Biochemist: The target is an Arm DNA-binding domain-containing protein from Bacteroidaceae, possibly just one domain of it.

Target sequence: MKSTFSVIYYLKRQVVKKDGTVPVMGRITVDGSQTQFSCKLTVDPKLWDTKGGRVTGRSTAALETNRMLDKMRVRINKHYQEIMERDNS

Starting minibinder: DEEEARELRRRILRLARPYLEGQSRRARRRFRRTLREASLAEVRAILIALLALPPGDEDAFRAAFEQ

This is the structural model for those sequences.
């Protein structure tokens, strides 16, 4: 009856680009099951806030990256709600 | 709910079909096997991830399901 759902962002630290940036991944959890996906973004790992799942600082690049992550989270939440409402589960 | 999972798998395959036609035989087999063996919760997570992909971005599809 109780459904759990979360989206978190994390870095794929085993992959470091030539400019020192690292890919951002998303993790979707539904009722204890997880799926990962690429956010198609790279960030400076020194600026990444692991607990917050976002880029720190006030540079234009940091703000735009966080804006894109926020929009993605909103879109994912919308899809989750649509699936749960339609399937009545 | 096995019935719901079956319906969602069919929906996932329909949405993924254009991307799968461009993938190798190995990638297609791996995706279908993953979907067939997935629990309801996993199927829901896969569908949400698929819907979150940028429309028409075949590279994003490949990246999302390269596990």
């Amino acid at each position: 009856m109780k459904s759990t759902f979360s989206v978190i962002y994390y870095l794929k630290r085993q992959v470091v680009k030539k400019d020192g940036t690292v890919p951002v991944m998303g993790r979707i959890t539904v009722d204890g099951s997880q799926t990962q996906f690429s956010c198609k973004l790279t960030v400076d790992p020194k600026l990444w806030d692991t607990k917050g799942g976002r880029v720190t600082g006030r540079s234009t690049a940091a703000l735009e990256t966080n804006r894109m992550l926020d929009k993605m989270r909103v879109r994912i939440n919308k899809h989750y709600q649509e699936i749960m409402e339609r399937d009545n589960s | 709910d096995e019935e719901e999972a079956r319906e969602l798998r069919r929906r996932i395959l329909r949405l993924a079909r254009p991307y799968l036609e461009g993938q190798s035989r190995r990638a297609r087999r791996r995706f279908r096997r993953t979907l067939r063996e997935a629990s309801l919760a996993e199927v829901r997570a896969i569908l949400i991830a698929l819907l979150a992909l940028p429309p028409g971005d075949e590279d994003a599809f490949r990246a999302a399901f390269e596990q």

Structural biologist: Every structure and outcome here is a model's prediction, untested by experiment.

Biochemist: The first trial is p.Glu4His, in the binder's first helix. What does Glu4 touch?

Structural biologist: That is unclear, since the starting design has no reliable docking position. The variant ranks about the same and is equally hard to place, so the starting design remains the parent sequence.

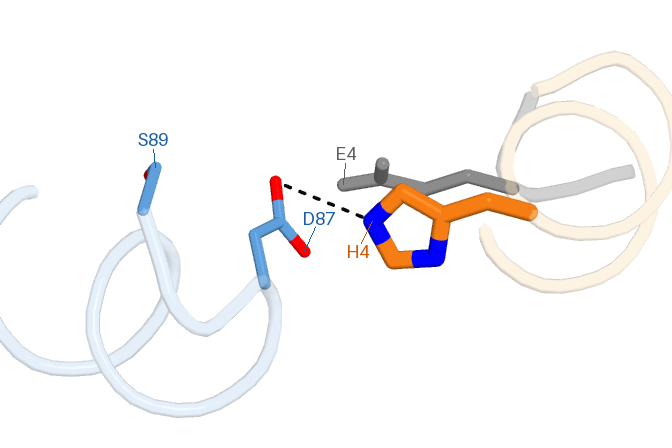
Close-up of p.Glu4His with target Asp87 and Ser89, showing the old side chain in gray, the new one in orange and target residues in blue. Here and below, any dashes link polar atoms that lie close in one sampled model; the discussion ignores those that don't recur across predictions.

Biochemist: What about p.Arg44Lys + p.Ala64Ile, in helices 3 and 4, where neither residue has defined contacts?

Structural biologist: The pair ranks better and becomes the parent sequence. A credible complex appears: Lys44 lies against target Val30 and Ile83 and forms a salt bridge with Asp87, while Ile64 grazes target Thr35 and Gln36. Lysine's hydrocarbon stem and charged tip plausibly suit that mixed surface, though neither mutation can be credited alone.

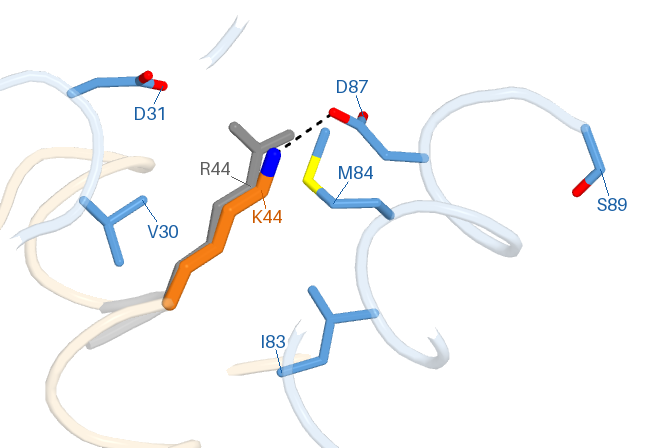
The p.Arg44Lys site with target Val30, Ile83 and Asp87.

Biochemist: In helix 3, Ile46 only brushes target Thr35. How does p.Ile46Phe fare?

Structural biologist: It is a predicted gain, and it is kept. Yet the ring also just brushes Thr35, and the binder loses a backbone hydrogen bond from Ala52 to target Arg75 and a salt bridge from Asp59 to target Lys40. The contacts don't explain the improvement.

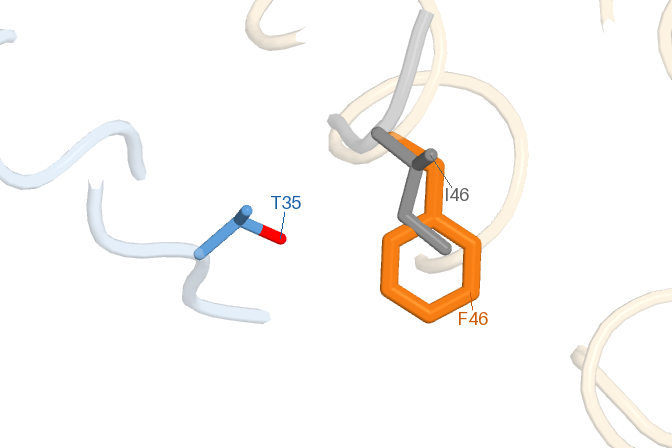
The p.Ile46Phe site with target Thr35.

Biochemist: Ala41, in the same helix, skims target Val30, Asp31 and Ser33. What does p.Ala41Gln do?

Structural biologist: It scores below the parent sequence and is dropped. Gln41 rests against Asp31, but the light contacts with Val30 and Ser33 disappear. A long polar side chain may fit poorly beside this target loop.

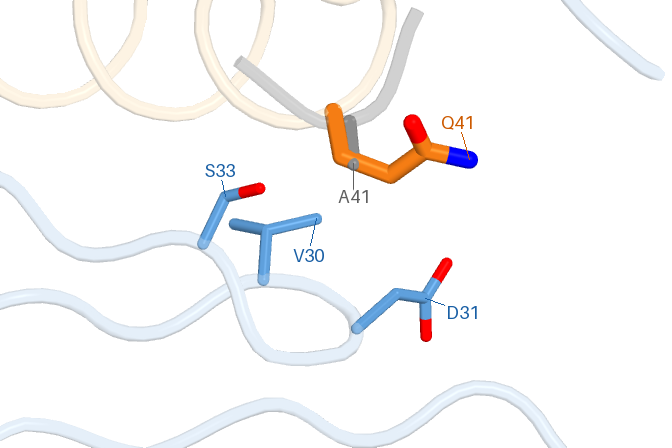
The p.Ala41Gln site with target Val30, Asp31 and Ser33.

Biochemist: Next is p.Ala45Gln + p.Pro54Glu. Ala45 sits against target Val30, and Pro54, in a binder loop, lightly touches target Lys40.

Structural biologist: Predicted affinity decreases sharply, so both are discarded. The binder no longer docks convincingly. Glutamine may be too large for alanine's place, or the loop may need proline's rigidity; this trial can't separate the two.

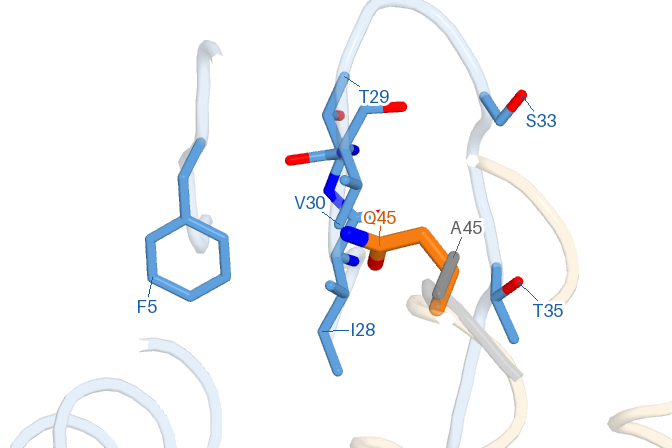
The p.Ala45Gln variant laid onto the earlier pose, with target Val30, Ser33 and Thr35.

Biochemist: And p.Leu47Val + p.Ala52Val? These helix 3 residues contact target Ile83 and Ile76, respectively.

Structural biologist: The ranking hardly moves, and the parent sequence stays. Val47 still reaches Ile83, Val52 meets target Arg75 instead of Ile76, and binder Ile48 picks up target His79. The contacts seem to be rearranged without net benefit.

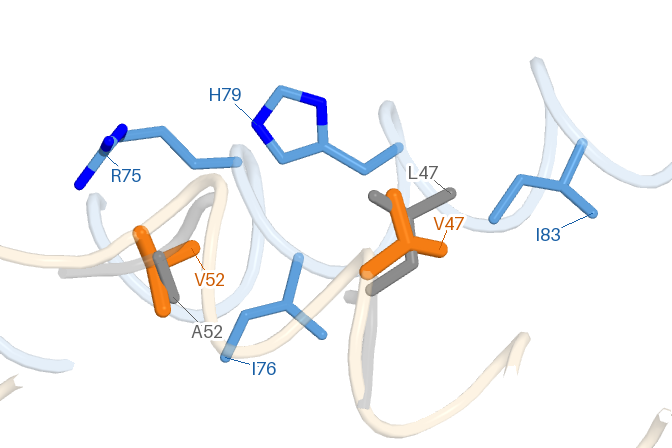
The p.Leu47Val + p.Ala52Val sites with target Arg75, Ile76, His79 and Ile83.

Biochemist: Then comes p.Lys44Met + p.Leu51Arg. Lys44 touches target Val30, Ile83 and Asp87, while Leu51, further along helix 3, leans on target His79.

Structural biologist: This ranks far worse and is rejected. No dependable binding arrangement remains. Methionine cannot form the salt bridge, and arginine puts a charge where leucine offered a nonpolar surface, so either could be responsible.

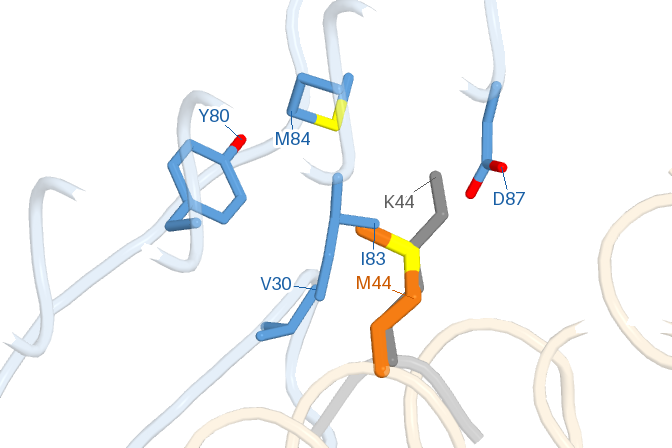
The p.Lys44Met site with target Val30, Ile83 and Asp87.

Biochemist: Ile48, in the middle of helix 3, nestles among target Ile28, Tyr80 and Ile83. What happens with p.Ile48Leu?

Structural biologist: It is predicted to boost binding and joins the parent sequence. Leu48 keeps those partners and adds target Phe5 and His79, while binder Ala52 and Ile64 both reach target Phe37. Leucine branches farther from the backbone than isoleucine, which probably fits this hydrophobic pocket between the target's sheet and helix better.

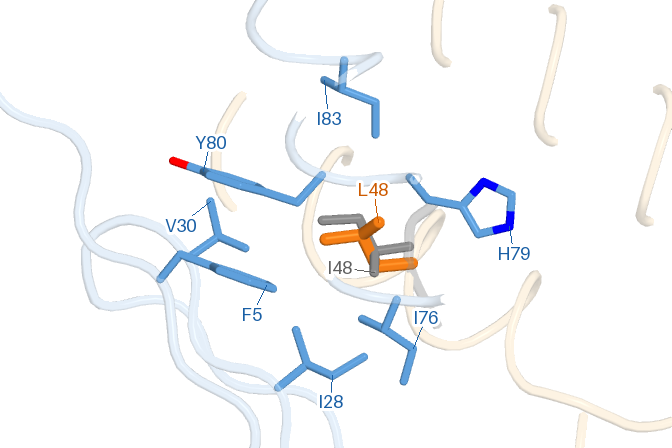
The p.Ile48Leu site with target Phe5, Ile28, His79, Tyr80 and Ile83.

Biochemist: How about p.Arg11His + p.Phe46Tyr? Arg11, in helix 1, lies near the similarly charged target Arg86, and Phe46 grazes target Thr35.

Structural biologist: There is no clear predicted change, so neither is adopted. His11 has no persistent partner, Tyr46 still grazes Thr35, and binder Ile64 loses target Phe37. Any relief of charge repulsion seems small or offset.

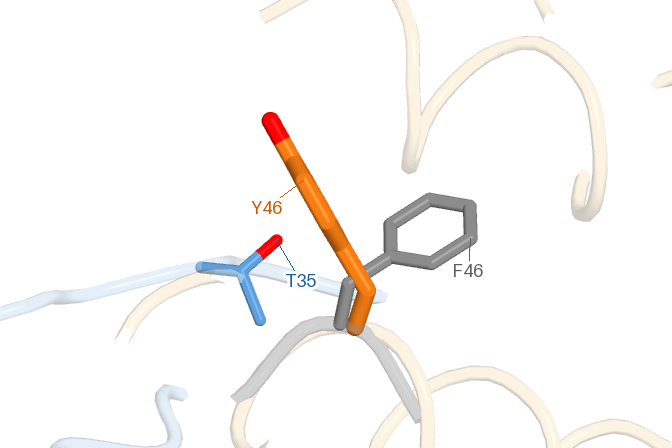
The p.Phe46Tyr site with target Thr35.

Biochemist: Now p.Glu42Gln + p.Ala63Phe. Glu42, in helix 3, skims target Ser33, and Ala63, in helix 4, has no lasting target contact.

Structural biologist: Together they score above the parent sequence and are carried forward. Gln42 settles against Ser33 and hydrogen-bonds to the backbone of target Gln34, while Phe63 covers target Met25, Gln36 and Phe37. Binder Ala45 loses target Val30, and Ala49 loses target Thr35. Either the amide's bond to the strand or the ring's added coverage could account for the gain.

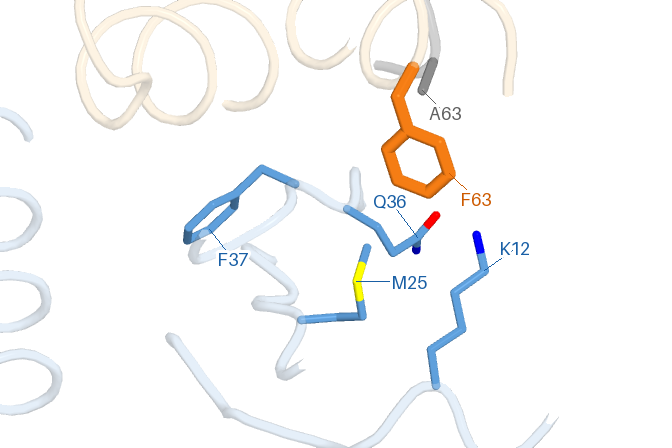
The p.Ala63Phe site with target Met25, Gln36 and Phe37.

Biochemist: Glu7, in helix 1, forms a salt bridge with target Arg86, and Leu47 rests on target Ile83. What of p.Glu7His + p.Leu47Val?

Structural biologist: That is a predicted loss, and it is set aside. His7 contacts and hydrogen-bonds to Arg86, but the charge pairing is gone, and Val47 scarcely reaches Ile83. Binder Leu8 and Leu53 gain contacts while Pro54 and Ile64 lose them. Val47 was tolerated in another pairing, so I suspect the lost salt bridge, without proof.

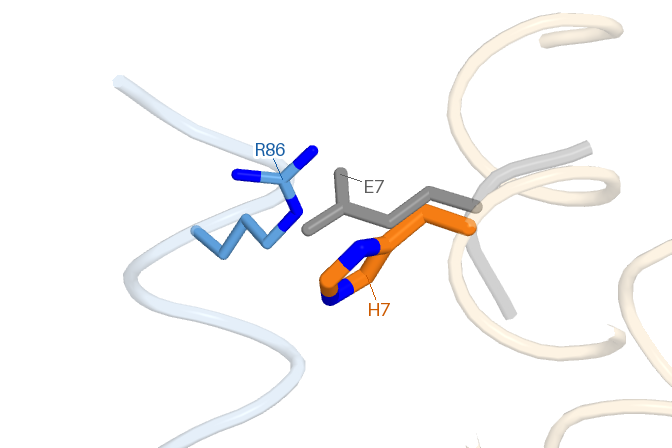
The p.Glu7His site with target Arg86.

Biochemist: Next, p.Ala41Pro + p.Leu53Ile. Ala41 lightly touches target Val30, Asp31 and Ser33, and Leu53, in the loop after helix 3, has no regular partner.

Structural biologist: Predicted affinity increases, making this the parent sequence. Pro41 fits against Val30 and Asp31, Ile53 meets target Phe37, and binder Glu7 lies more closely along target Arg86. Proline is compact and often suits the start of a helix, while isoleucine adds nonpolar contact, so both may contribute.

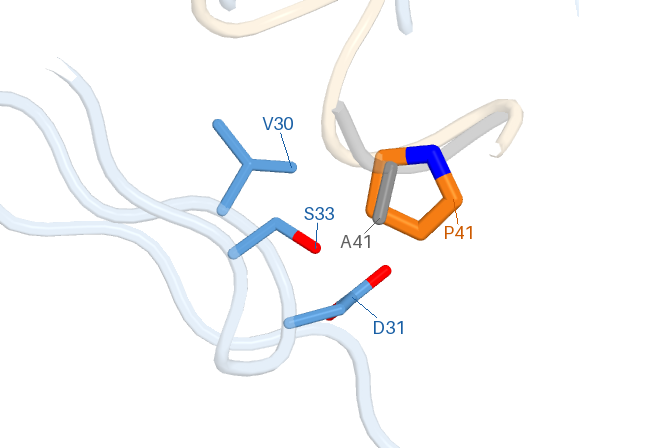
The p.Ala41Pro site with target Val30, Asp31 and Ser33.

Biochemist: What does p.Phe46Ile + p.Leu48Ile do? Phe46 now lies against target Thr35, and Leu48 touches target Phe5, Ile28, His79, Tyr80 and Ile83.

Structural biologist: Restoring the original residues ranks worse, so the parent sequence stands. Ile46 only brushes Thr35, and Ile48 gains target Ile76 but gives up Phe5 and His79. Binder Glu7 also loosens against target Arg86. This agrees with the earlier gains from each separate mutation.

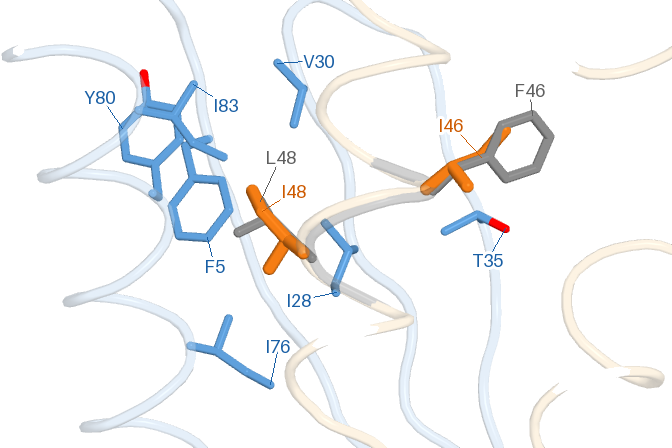
The p.Phe46Ile + p.Leu48Ile sites with target Phe5, Ile28, Thr35, Tyr80 and Ile83.

Biochemist: Ala45 currently contacts target Thr35. How does p.Ala45Phe compare?

Structural biologist: It scores far below the parent sequence and is discarded. Phe45 spreads over target Val30, Ser33, Gln34 and Thr35, but the whole binder shifts. Although its Lys44 gains target Met84, Glu7 loses the salt bridge to target Arg86 and Pro41 leaves Val30. The ring probably pushes helix 3 out of place, and crowding would also fit the earlier variant with glutamine here.

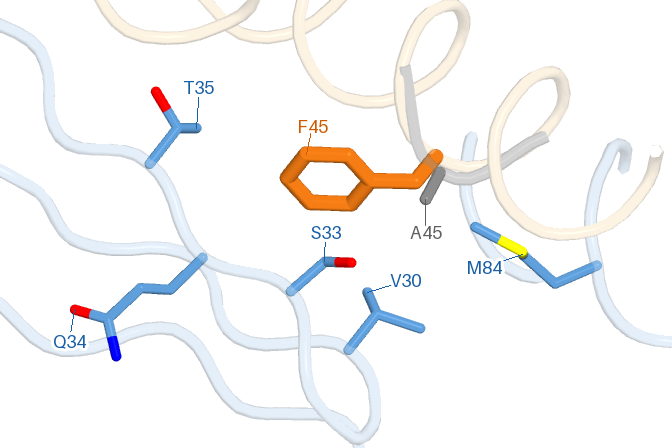
The p.Ala45Phe site, with the old binder laid onto the new pose, beside target Val30, Ser33, Gln34 and Thr35.

Biochemist: Then p.Glu4Lys + p.Ala60Val. Glu4 sits against target Asp87, a like charge, and Ala60, in helix 4, grazes target Lys40.

Structural biologist: The predicted loss is large, and neither is kept. Lys4 touches Asp87 without forming a salt bridge, and Val60 skims target Phe37. Binder Phe63 gains target Thr35, while Pro54 loses Lys40. The branched valine may disturb helix 4 and the nearby loop, but the contacts don't clearly explain so large a drop.

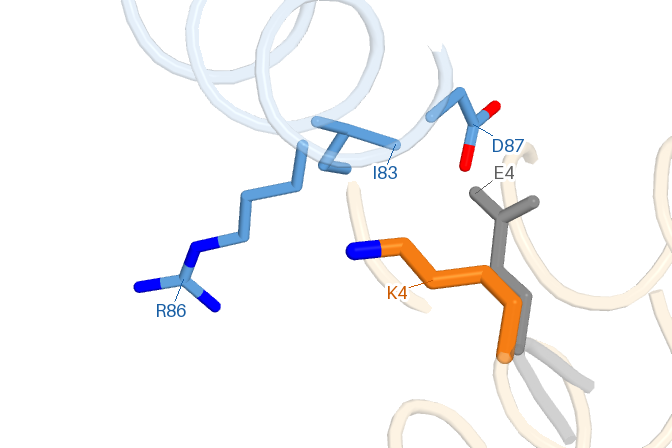
The p.Glu4Lys site with target Ile83, Arg86 and Asp87.

Biochemist: Phe63 covers target Met25, Gln36 and Phe37. What comes of p.Phe63Ser?

Structural biologist: It ranks level with the parent sequence, which keeps Phe63. Ser63 touches target Phe37 and Ser38, hydrogen-bonding through its own backbone to Gln36 and also to the backbone of Ser38. Binder Ala60 settles against target Lys40. Polar bonds apparently make up for the missing ring.

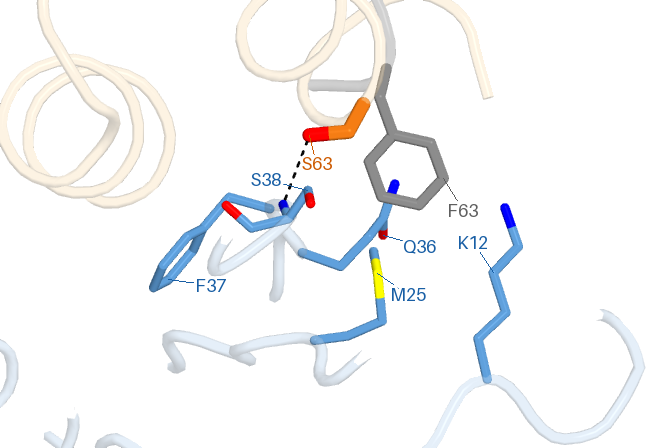
The p.Phe63Ser site with target Met25, Gln36, Phe37 and Ser38.

Biochemist: And p.Glu4Arg + p.Phe46Ser? Glu4 is beside target Asp87, and Phe46 is against target Thr35.

Structural biologist: Predicted affinity is essentially unchanged, so the parent sequence stays. Arg4 forms a salt bridge with Asp87 and a hydrogen bond to the backbone of target Ile83, but also presses against the positive target Arg86, loosening binder Glu7 there. Ser46 only grazes Thr35, which binder Gln42 and Ala49 now engage as Ala45 moves to target Val30. Gains and losses may cancel, and a positive charge at position 4 is evidently not always harmful.

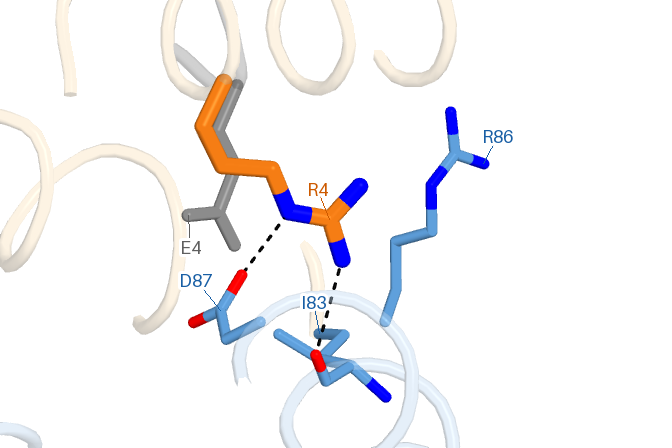
The p.Glu4Arg site with target Ile83, Arg86 and Asp87.

Biochemist: Leu48 occupies the pocket of target Phe5, Ile28, His79, Tyr80 and Ile83. What about p.Leu48Phe?

Structural biologist: It is predicted to diminish binding and is dropped. Phe48 keeps those partners and adds target Val30, but binder Lys44 loses Ile83 and Glu7 loosens against target Arg86. The ring may overfill the pocket and displace its neighbors.

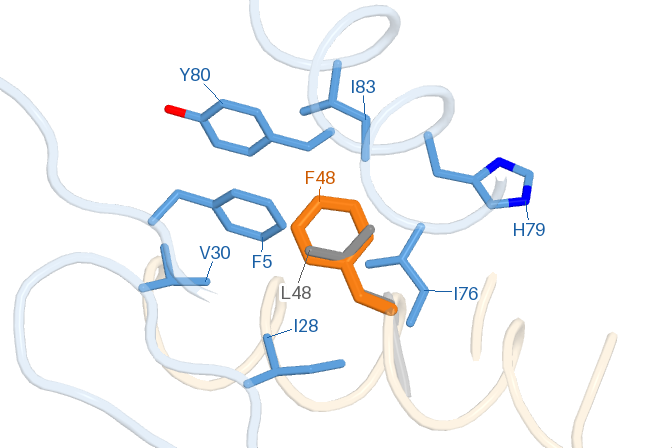
The p.Leu48Phe site with target Phe5, Ile28, Val30, His79, Tyr80 and Ile83.

Biochemist: Asp57, in the loop before helix 4, forms a salt bridge with target Lys40. How does p.Asp57Asn fare?

Structural biologist: It ranks worse, so Asp57 stays. Asn57 makes only glancing contact with Lys40. Since asparagine is about the same size but neutral, the missing charge is the likely cause.

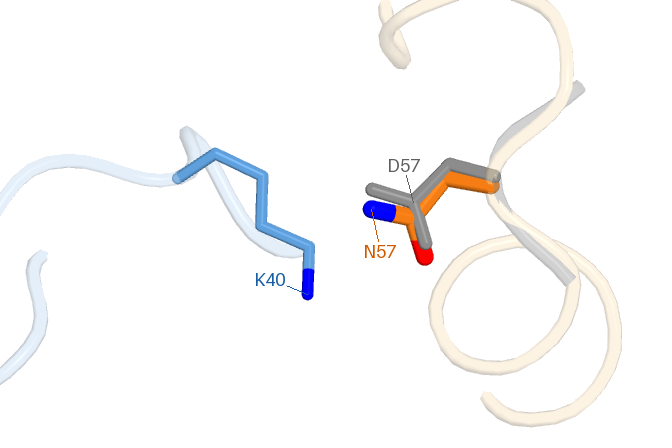
The p.Asp57Asn site with target Lys40.

Biochemist: Which design is best overall?

Structural biologist: The current parent sequence, carrying p.Ala41Pro + p.Glu42Gln + p.Arg44Lys + p.Ile46Phe + p.Ile48Leu + p.Leu53Ile + p.Ala63Phe + p.Ala64Ile. It ranks far better than the start, and its interface is predicted with confidence.

Final sequence: DEEEARELRRRILRLARPYLEGQSRRARRRFRRTLREASLPQVKAFLLALLAIPPGDEDAFRFIFEQ

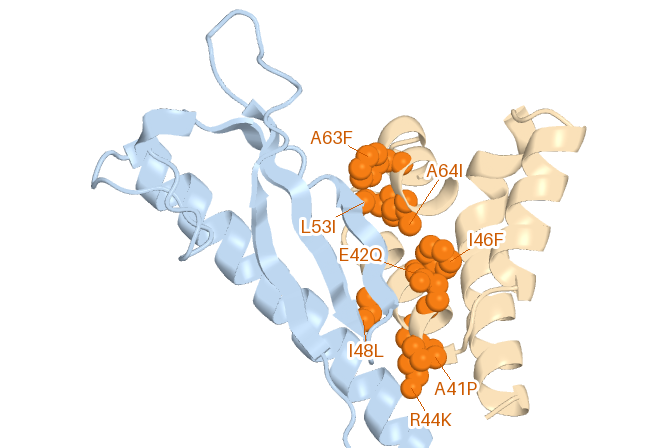
The whole final complex, with the target pale blue, the binder pale orange and side chains that differ from the start as orange spheres.

Biochemist: So what does this target want from a binder?

Structural biologist: The predictions favor a helix laid between the target's sheet and helix, with leucine at binder position 48 in the pocket of target Phe5, Ile28, His79, Tyr80 and Ile83. Around it, binder Leu47 and the stem of Lys44 cover target Ile83, Leu51 meets target His79, and the nonpolar Ala49, Ala52, Ile53 and Ile64 gather around target Phe37.

Along the target's strands, they favor compact residues at binder positions 41 and 45, here proline and alanine. Binder Gln42 adds a hydrogen bond to the target backbone, position 63 accepts either a ring or a hydrogen-bonding serine, and phenylalanine beats isoleucine at 46 for unclear reasons. At the rim, acidic residues suit the target's positive charges: Asp57 for target Lys40 and, less certainly, Glu7 for target Arg86.

The predictions argue against bulk at binder position 45, glutamine at 41, isoleucine or phenylalanine at 48, and removing the charge at 57. Fit appears to matter more than extra contact, since a larger side chain can touch more of the target while displacing the rest of the interface.